Mutations at the interface of an antibody Fv with a bacterial toxin

The target was a bacterial toxin, or possibly one domain of it, with the sequence: MEKKDIDKPEKSNTIVYTIRWNPTKSARLKRIRGVSFEEIIHTKLLYICDHPSRNDQQVFIFDYKGYIWAVPFVIDSEGIFLKTLYPSRKFKKIYKKG

The starting Fv had the sequence: VH: EVQLVQSGAEVKKPGESLKISCKGSGYTFSDGVIGWVRQMPGKGLEWMGDIFLPLDETYYSEKFKVQVTISADKSISTAYLQWSSLKASDTAMYYCARTSLDILIAGIYWGQGTLVTVSS VL: DIVMTQTPLSLSVTPGQPASISCRSSQSLLPLPNFNLAHWYLQKPGQSPQLLIYEASNRFEGVPDRFSGSGSGTDFTLKISRVEAEDVGVYYCMQFLLRPRTFGQGTKVEIK

Folding the sequences together gives this model.
């Protein structure tokens, strides 16, 4: 059983903030919903709110590709972990009504 | 011009209820966020909570969650901060502040403040 | 809770001289590339707070260009290139990333 050695110097660790996600989930979301986490995090952030049903989660609200996207996330000891993304009819009515 | 006009100063006794108001003008009130900020005498600023007006969704910091109620009446462009039972420790200046939907900035414009004094 | 720590807490400045105020957050305020959720406010004596700088470095409309903000992540600085009498008051940094939203302790700026 192999464990990662977190004490080794890493070429990649600039950890002022870390945004993470499951790469397999991101690829699936791209196929099924047309948007990946890699794309959405560079788009226009409109709002940050509480998750409607999960009290341990918050939600980023983005404007991208003619839709308003909701991206639930958690904050843990390693930073921000993105859970999923979906178009939001509720916020589309608010931000796209004009 | 954007204005937030708050109700006048209040002098109350412990146990009394109070509802103070913040009326917005010069912008589309229903397309914003109104936050409430407390400043105790000689102290700094504390963000109490806010209301996201398009959805009437409120947020309270845990410190204030059971102590106050935030609400609004969009038909008269007015937000409210309300206590069911005041305590002497509620003596403070209370500000309302507007945040825009299109930017993540709390407190773009501020009301003039409402001084609440609670003493026996 | 994200703690915002300002230094100094009090600053006495000769008119016309520069002033600098530091603010440090207990967590990074850069949730996404190019989006700092740190803001600066001034509360002049007897007045409501007013927005000076939003998202770490953007001057709000009407704010004189002698005010500038810089920094990213956890460390932020407000500079006044040449302090004027009208600049006296208490300066607050604020974070709008996590709930509860939090202010720094404030930095009182006075003219000596």
């Amino acid at each position: 059983m192999e464990k990662k050695d977190i004490d080794k110097p890493e070429k990649s660790n600039t950890i002022v903030y870390t945004i993470r996600w499951n790469p397999t989930k991101s690829a699936r979301l791209k196929r099924i919903r047309g948007v990946s986490f890699e794309e959405i995090i560079h788009t226009k952030l409109l709002y940050i709110c509480d998750h409607p049903s999960r009290n341990d989660q918050q939600v980023f609200i983005f404007d991208y590709k003619g839709y308003i996207w909701a991206v639930p996330f958690v904050i843990d000891s390693e930073g921000i972990f993105l859970k999923t993304l979906y178009p939001s009819r509720k916020f589309k009515k608010i931000y796209k009504k004009g | 011009e954007v204005q937030l006009v708050q109700s006048g100063a209040e002098v109350k006794k412990p146990g009394e209820s109070l509802k103070i108001s913040c009326k917005g003008s010069g912008y589309t009130f229903s397309d914003g966020v109104i936050g409430w900020v407390r400043q105790m005498p000689g102290k700094g600023l504390e963000w109490m909570g806010d209301i996201f007006l398009p959805l009437d969704e409120t947020y309270y910091s845990e410190k204030f969650k059971v102590q106050v109620t935030i609400s609004a009446d969009k038909s008269i462009s007015t937000a409210y901060l309300q206590w069911s039972s005041l305590k002497a420790s509620d003596t403070a200046m209370y500000y309302c502040a507007r945040t825009s939907l299109d930017i993540l900035i709390a407190g773009i414009y501020w009301g003039q403040g409402t001084l609440v004094t609670v003493s026996s | 809770d994200i703690v915002m720590t300002q230094t100094p807490l009090s600053l006495s400045v000769t008119p016309g001289q520069p002033a600098s105020i530091s603010c440090r957050s207990s967590q990074s305020l850069l949730p996404l590339p190019n989006f700092n959720l740190a803001h600066w406010y001034l509360q002049k004596p007897g007045q409501s707070p007013q927005l000076l700088i939003y998202e770490a470095s953007n001057r709000f409309e009407g704010v004189p260009d002698r005010f500038s903000g810089s920094g990213s992540g956890t460390d932020f600085t407000l500079k006044i290139s040449r302090v004027e009498a009208e600049d006296v008051g208490v300066y607050y940094c604020m974070q709008f990333l996590l709930r509860p939203r939090t202010f720094g302790q404030g930095t009182k700026v006075e003219i000596k």

Residues are numbered sequentially along each chain rather than by an antibody convention, and binder residues carry the prefix VH or VL. In the starting complex, VH lay against target Y47 and the helical residues K90, F91, I94 and Y95. VL covered a largely hydrophobic surface that included target Y17, I41, L45, F60, F62 and I75. All structures and outcomes here were computed, and experiments might show otherwise. Each trial was built on, and compared with, the best design so far, called the reference.

1. VL R99→K, in CDR-L3, was predicted to be harmless but brought no gain, and the reference was kept. Arginine had formed a salt bridge with target D50, and lysine did the same. In this setting, the positive charge seemed to matter more than the group carrying it.

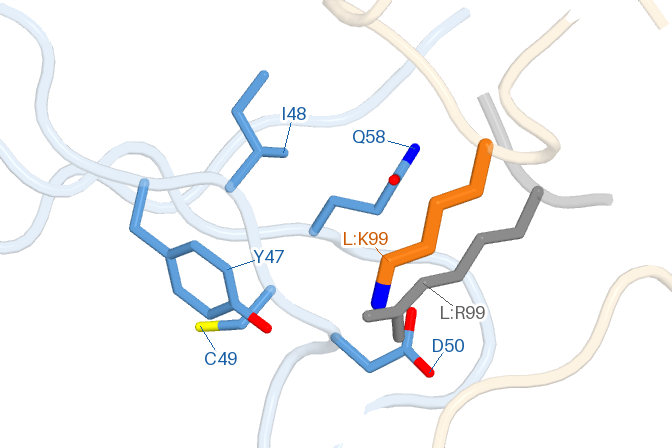
VL R99→K near target Y47, D50 and Q58, with the old side chain in gray, the new one in orange and target residues in blue. In every panel, a dashed line is a polar contact in that particular model; the text follows the consensus of the predictions, so the two can differ.

2. VH F52→R, in CDR-H2, ranked lower and was dropped. Phenylalanine had rested against target Y47, F91 and I94, whereas the arginine variant could not be placed reliably. A charged group was probably a poor substitute for a ring among these hydrophobic side chains.

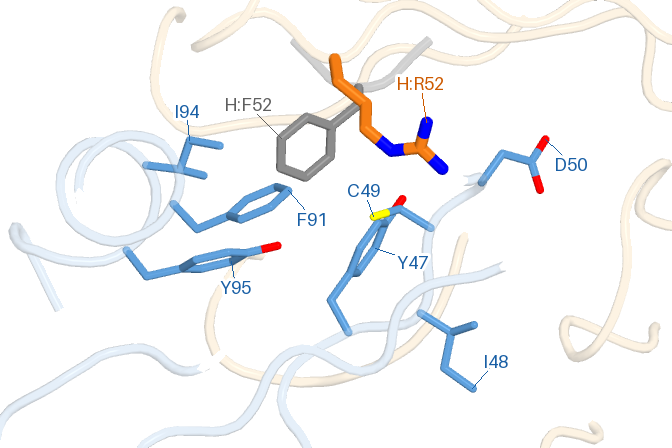
VH F52→R beside target Y47, F91, I94 and Y95.

3. VL F35→Y, in CDR-L1, was expected to help and entered the reference. Tyrosine kept the ring's packing against target L45 and added a hydrogen bond to that residue's backbone, while VL L32 gained contact with target F60. The hydroxyl likely helped by satisfying a polar backbone group at no cost in packing.

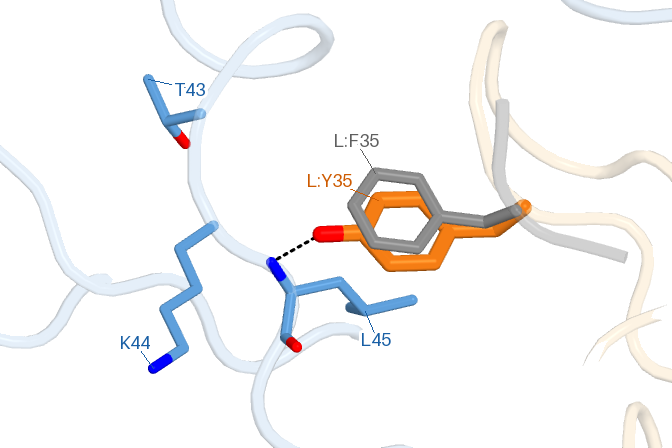
VL F35→Y alongside target T43, K44 and L45.

4. VH F52→Y with VH L104→F was inferior by the score, and neither was retained. The tyrosine preserved contact with target Y47, F91 and I94 and added a hydrogen bond to Y95. In CDR-H3, however, leucine had touched target L45, and phenylalanine found no lasting partner. That loss may have outweighed the new bond, although the mutations were not tested separately.

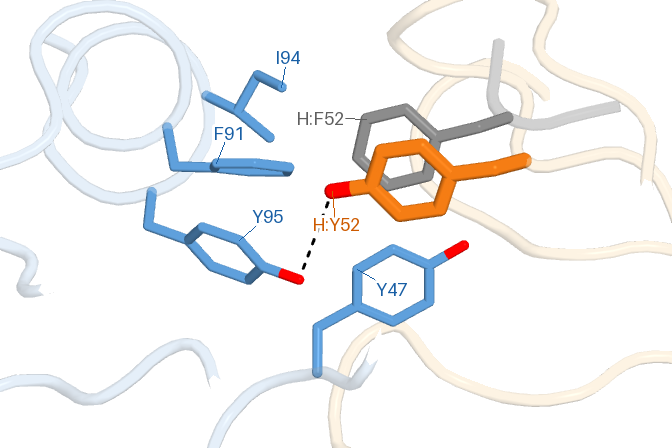
VH F52→Y among target Y47, F91, I94 and Y95.

5. VH F52→K was predicted to be very harmful and was rejected. No dependable structure emerged to compare with the ring's packing on target Y47, F91 and I94. Together with the arginine result, this suggested that the patch disfavored a flexible, positively charged side chain.

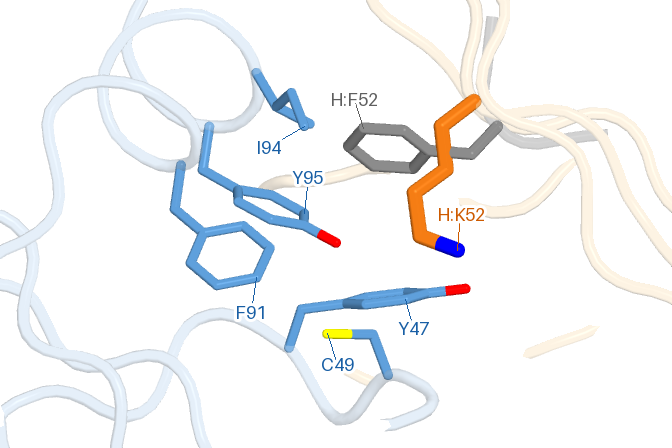
VH F52→K with target Y47, F91, I94 and Y95.

6. VH P54→L, in CDR-H2, ranked far lower, leaving the reference unchanged. Proline had packed against target I94, and the variant's placement was uncertain. Since leucine is also hydrophobic, proline's compact shape or its restraint of the loop may have been what counted.

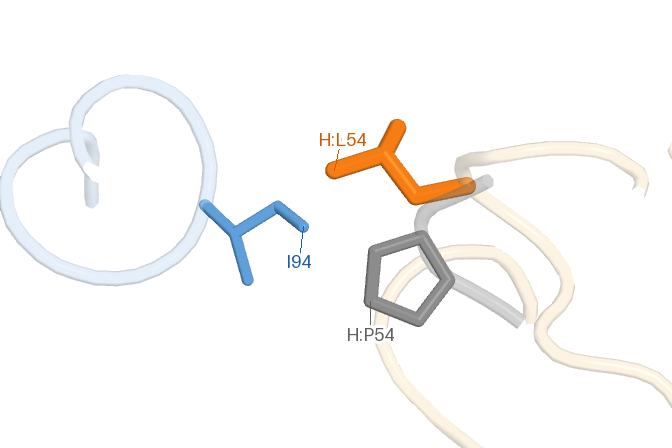
VH P54→L next to target I94.

7. VL P31→D, in CDR-L1, was predicted to destabilize the complex severely and was discarded. Proline had lain against target F60, but the aspartate variant had no well-defined binding arrangement. Placing a carboxylate beside an aromatic surface was plausibly costly, as was loosening the loop.

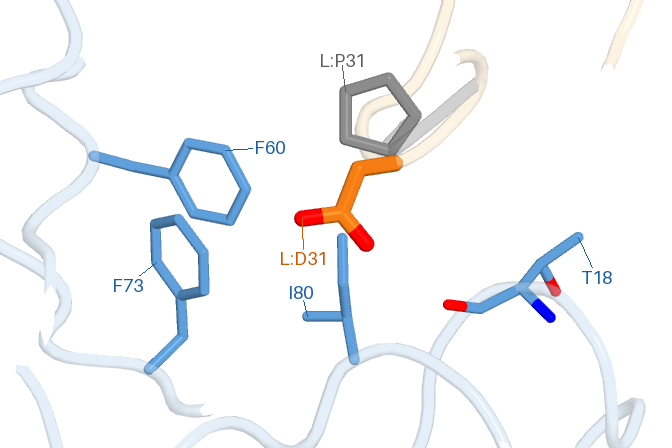
VL P31→D, overlaid on the earlier design's pose, with target F60, F73 and I80.

8. VL R99→M with VL R101→I, both in CDR-L3, was expected to hurt greatly and was not kept. In the current reference, VL R99 hydrogen-bonded to target Y47 and the backbone of I48, while VL R101 only grazed target I48. The variant could not be positioned with confidence. Methionine cannot reproduce those hydrogen bonds, which offered one explanation, but either mutation could have contributed.

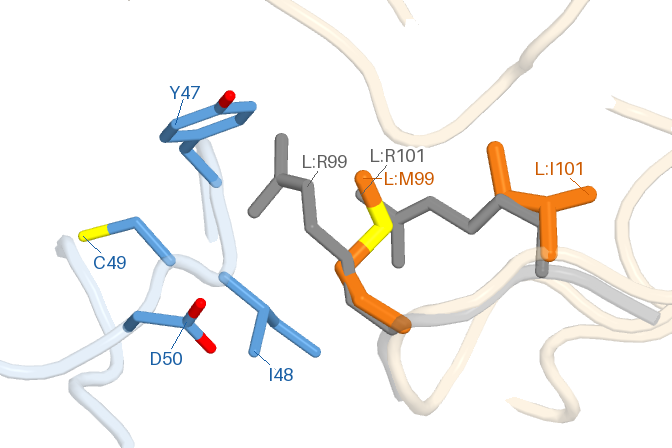
VL R99→M and VL R101→I facing target Y47, I48, C49 and D50.

9. VL L97→F, in CDR-L3, was far superior by the score and became the reference. Leucine had made only glancing contact with target I48 and Q58. Phenylalanine packed against target I48, F73, I75 and I80, so the larger ring apparently filled a hydrophobic space on the strands that leucine had left open.

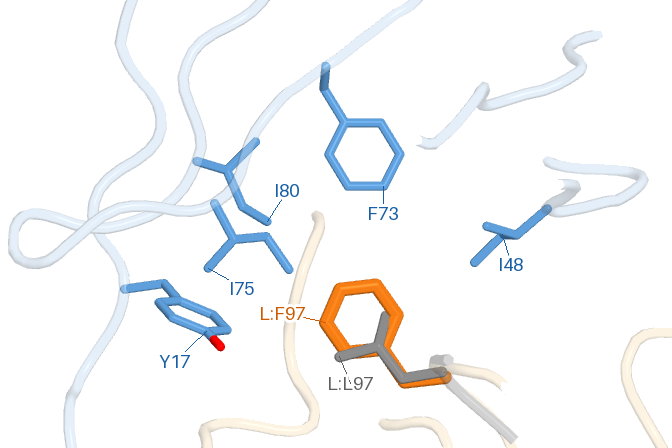
VL L97→F amid target Y17, I48, F73, I75 and I80.

10. VH L55→P, in CDR-H2, was predicted to be harmful and was set aside. Leucine had touched target K90 and I94, whereas proline reached only K90, and VL P33 also lost target I41 and H42. In exchange, VH E57 gained a salt bridge to target K90, and VL S28 gained hydrogen bonds to target I15 and Y17. These polar gains seemingly did not offset the lost packing or proline's constraint on the backbone.

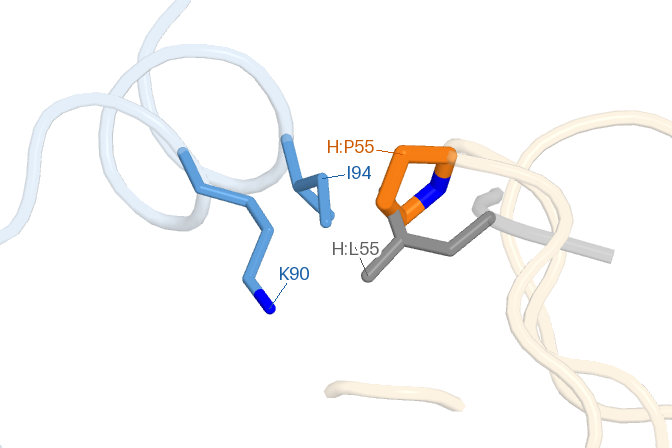
VH L55→P beside target K90 and I94.

11. VH F52→W with VL R101→Y was predicted to stabilize the complex, and both were carried forward. Tryptophan presented a larger ring system to the same target residues, Y47, F91 and I94. Tyrosine hydrogen-bonded to target Y47, replacing an arginine with no consistent contact. Elsewhere, VH D31 met target K97, VH E57 formed a salt bridge with target K90, and the VL S28 backbone bonded to target Y17. The VH L101 backbone lost its bond to target Y95, and VL P33 left target I41 and H42. Both mutations were chemically plausible gains, but neither could be credited alone.

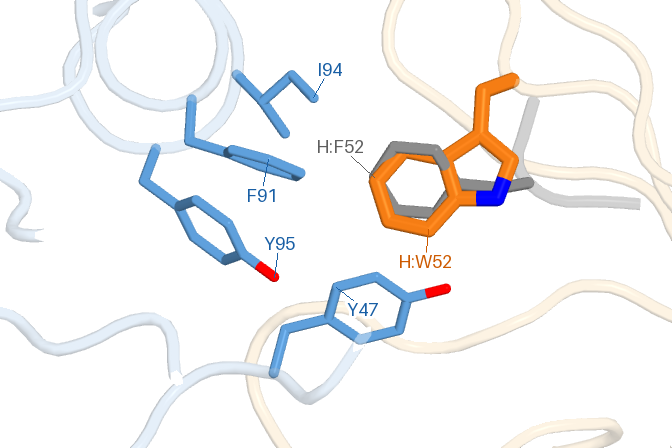
VH F52→W against target Y47, F91, I94 and Y95.

12. With VL S28→V, in CDR-L1, the design ranked lower, so serine stayed. Valine still packed against target I15 and Y17, but the hydrogen bonds to the I15 backbone and to Y17 disappeared. This target loop appeared to reward polar pairing over extra hydrophobic bulk.

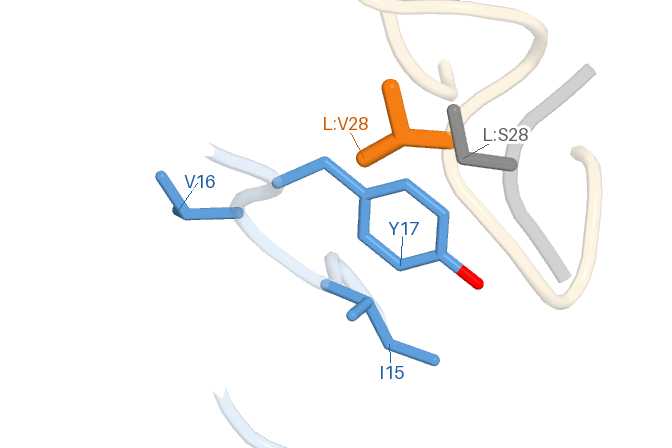
VL S28→V along target I15, V16 and Y17.

13. VH E57→Q with VL R99→K was expected to hurt and was not adopted. Neutral glutamine gave up the salt bridge to target K90, while lysine kept arginine's hydrogen bond to target Y47. VH W52 gained contact with target C49, I61 and Y95, but VH D31 lost target K97 and VL S28 lost its backbone bond to target Y17. The missing salt bridge was the likelier cause, given that lysine was tolerated in trial 1, although that trial had a different reference.

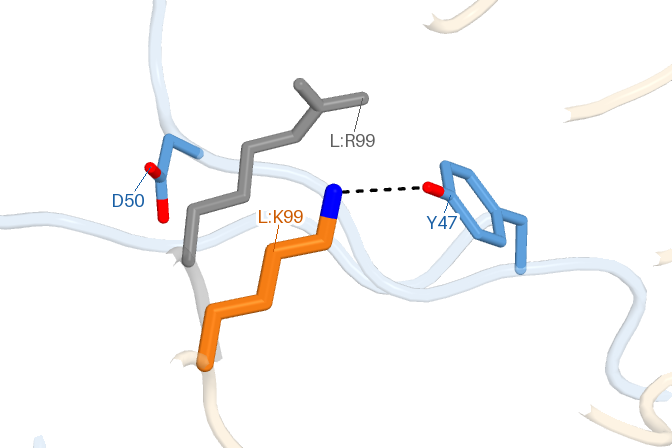
VL R99→K near target Y47 and D50.

14. VL L32→G, in CDR-L1, was markedly inferior by the score and was rejected. Leucine had nestled among target I41, L45, F60 and F62, and no reliable arrangement was found without it. Glycine presumably left that hydrophobic cluster unfilled and made the loop more mobile.

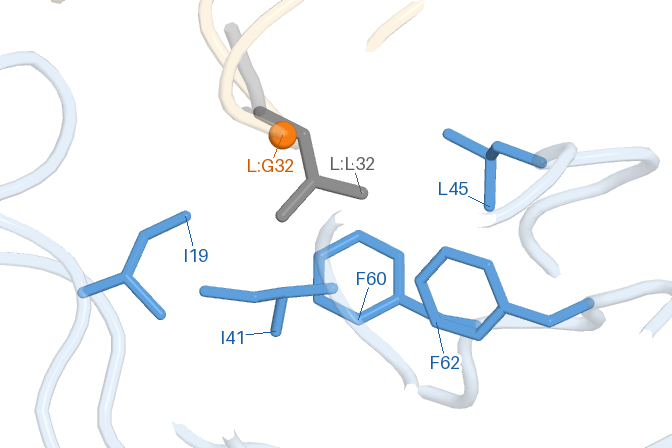
VL L32→G among target I41, L45, F60 and F62.

15. VL P31→V with VL Y101→M ranked far lower, and the reference stood. Valine retained proline's contact with target F60 but not I48, and methionine lost tyrosine's hydrogen bond to target Y47. VH L101 and VL P33 recovered the contacts lost in trial 11. However, VH D31 parted from target K97, and target Y17 lost both the VL S28 backbone bond and the packing of VL F97. Poorer packing and the missing hydroxyl may both have mattered, in unknown proportions.

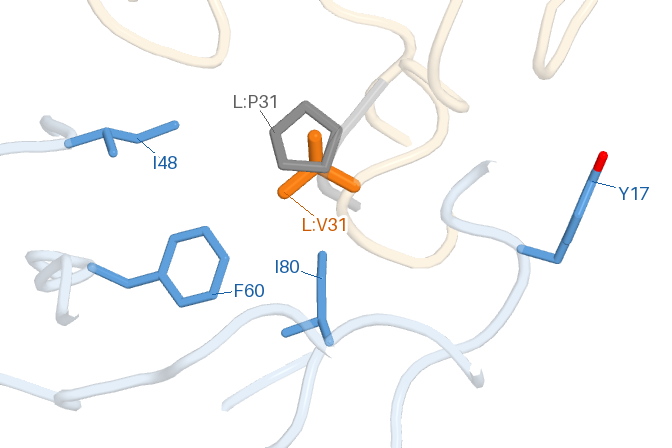
VL P31→V with target Y17, I48, F60 and I80.

The best design was that of trial 11, which combined VH F52→W with VL F35→Y, VL L97→F and VL R101→Y. It ranked far higher than the start, and its interface was predicted with confidence.

Its sequence was: VH: EVQLVQSGAEVKKPGESLKISCKGSGYTFSDGVIGWVRQMPGKGLEWMGDIWLPLDETYYSEKFKVQVTISADKSISTAYLQWSSLKASDTAMYYCARTSLDILIAGIYWGQGTLVTVSS VL: DIVMTQTPLSLSVTPGQPASISCRSSQSLLPLPNYNLAHWYLQKPGQSPQLLIYEASNRFEGVPDRFSGSGSGTDFTLKISRVEAEDVGVYYCMQFFLRPYTFGQGTKVEIK

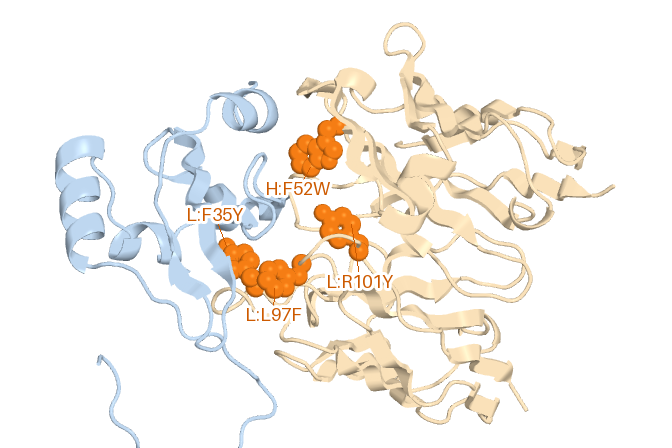
The final complex, with the target in pale blue, the binder in pale orange and side chains that differ from the start as orange spheres.

Overall, the predictions favored a binder that filled the target's hydrophobic patches. They called for an aromatic ring at VL 97 against target I48 and I75, leucine at VL 32 among target I41, L45, F60 and F62, and an aromatic residue at VH 52 against target Y47, F91 and I94. Around these anchors they favored specific polar partners: tyrosine at VL 35 for the target L45 backbone, and serine at VL 28 for target I15 and Y17. Paired mutations gave less direct support to glutamate at VH 57 for target K90, and to a basic residue at VL 99 and tyrosine at VL 101 for target Y47. The predictions argued against placing positive charge at VH 52, replacing the prolines at VH 54 and VL 31, shortening the leucines at VH 55 and VL 32, and trading hydrogen-bonding side chains for nonpolar ones.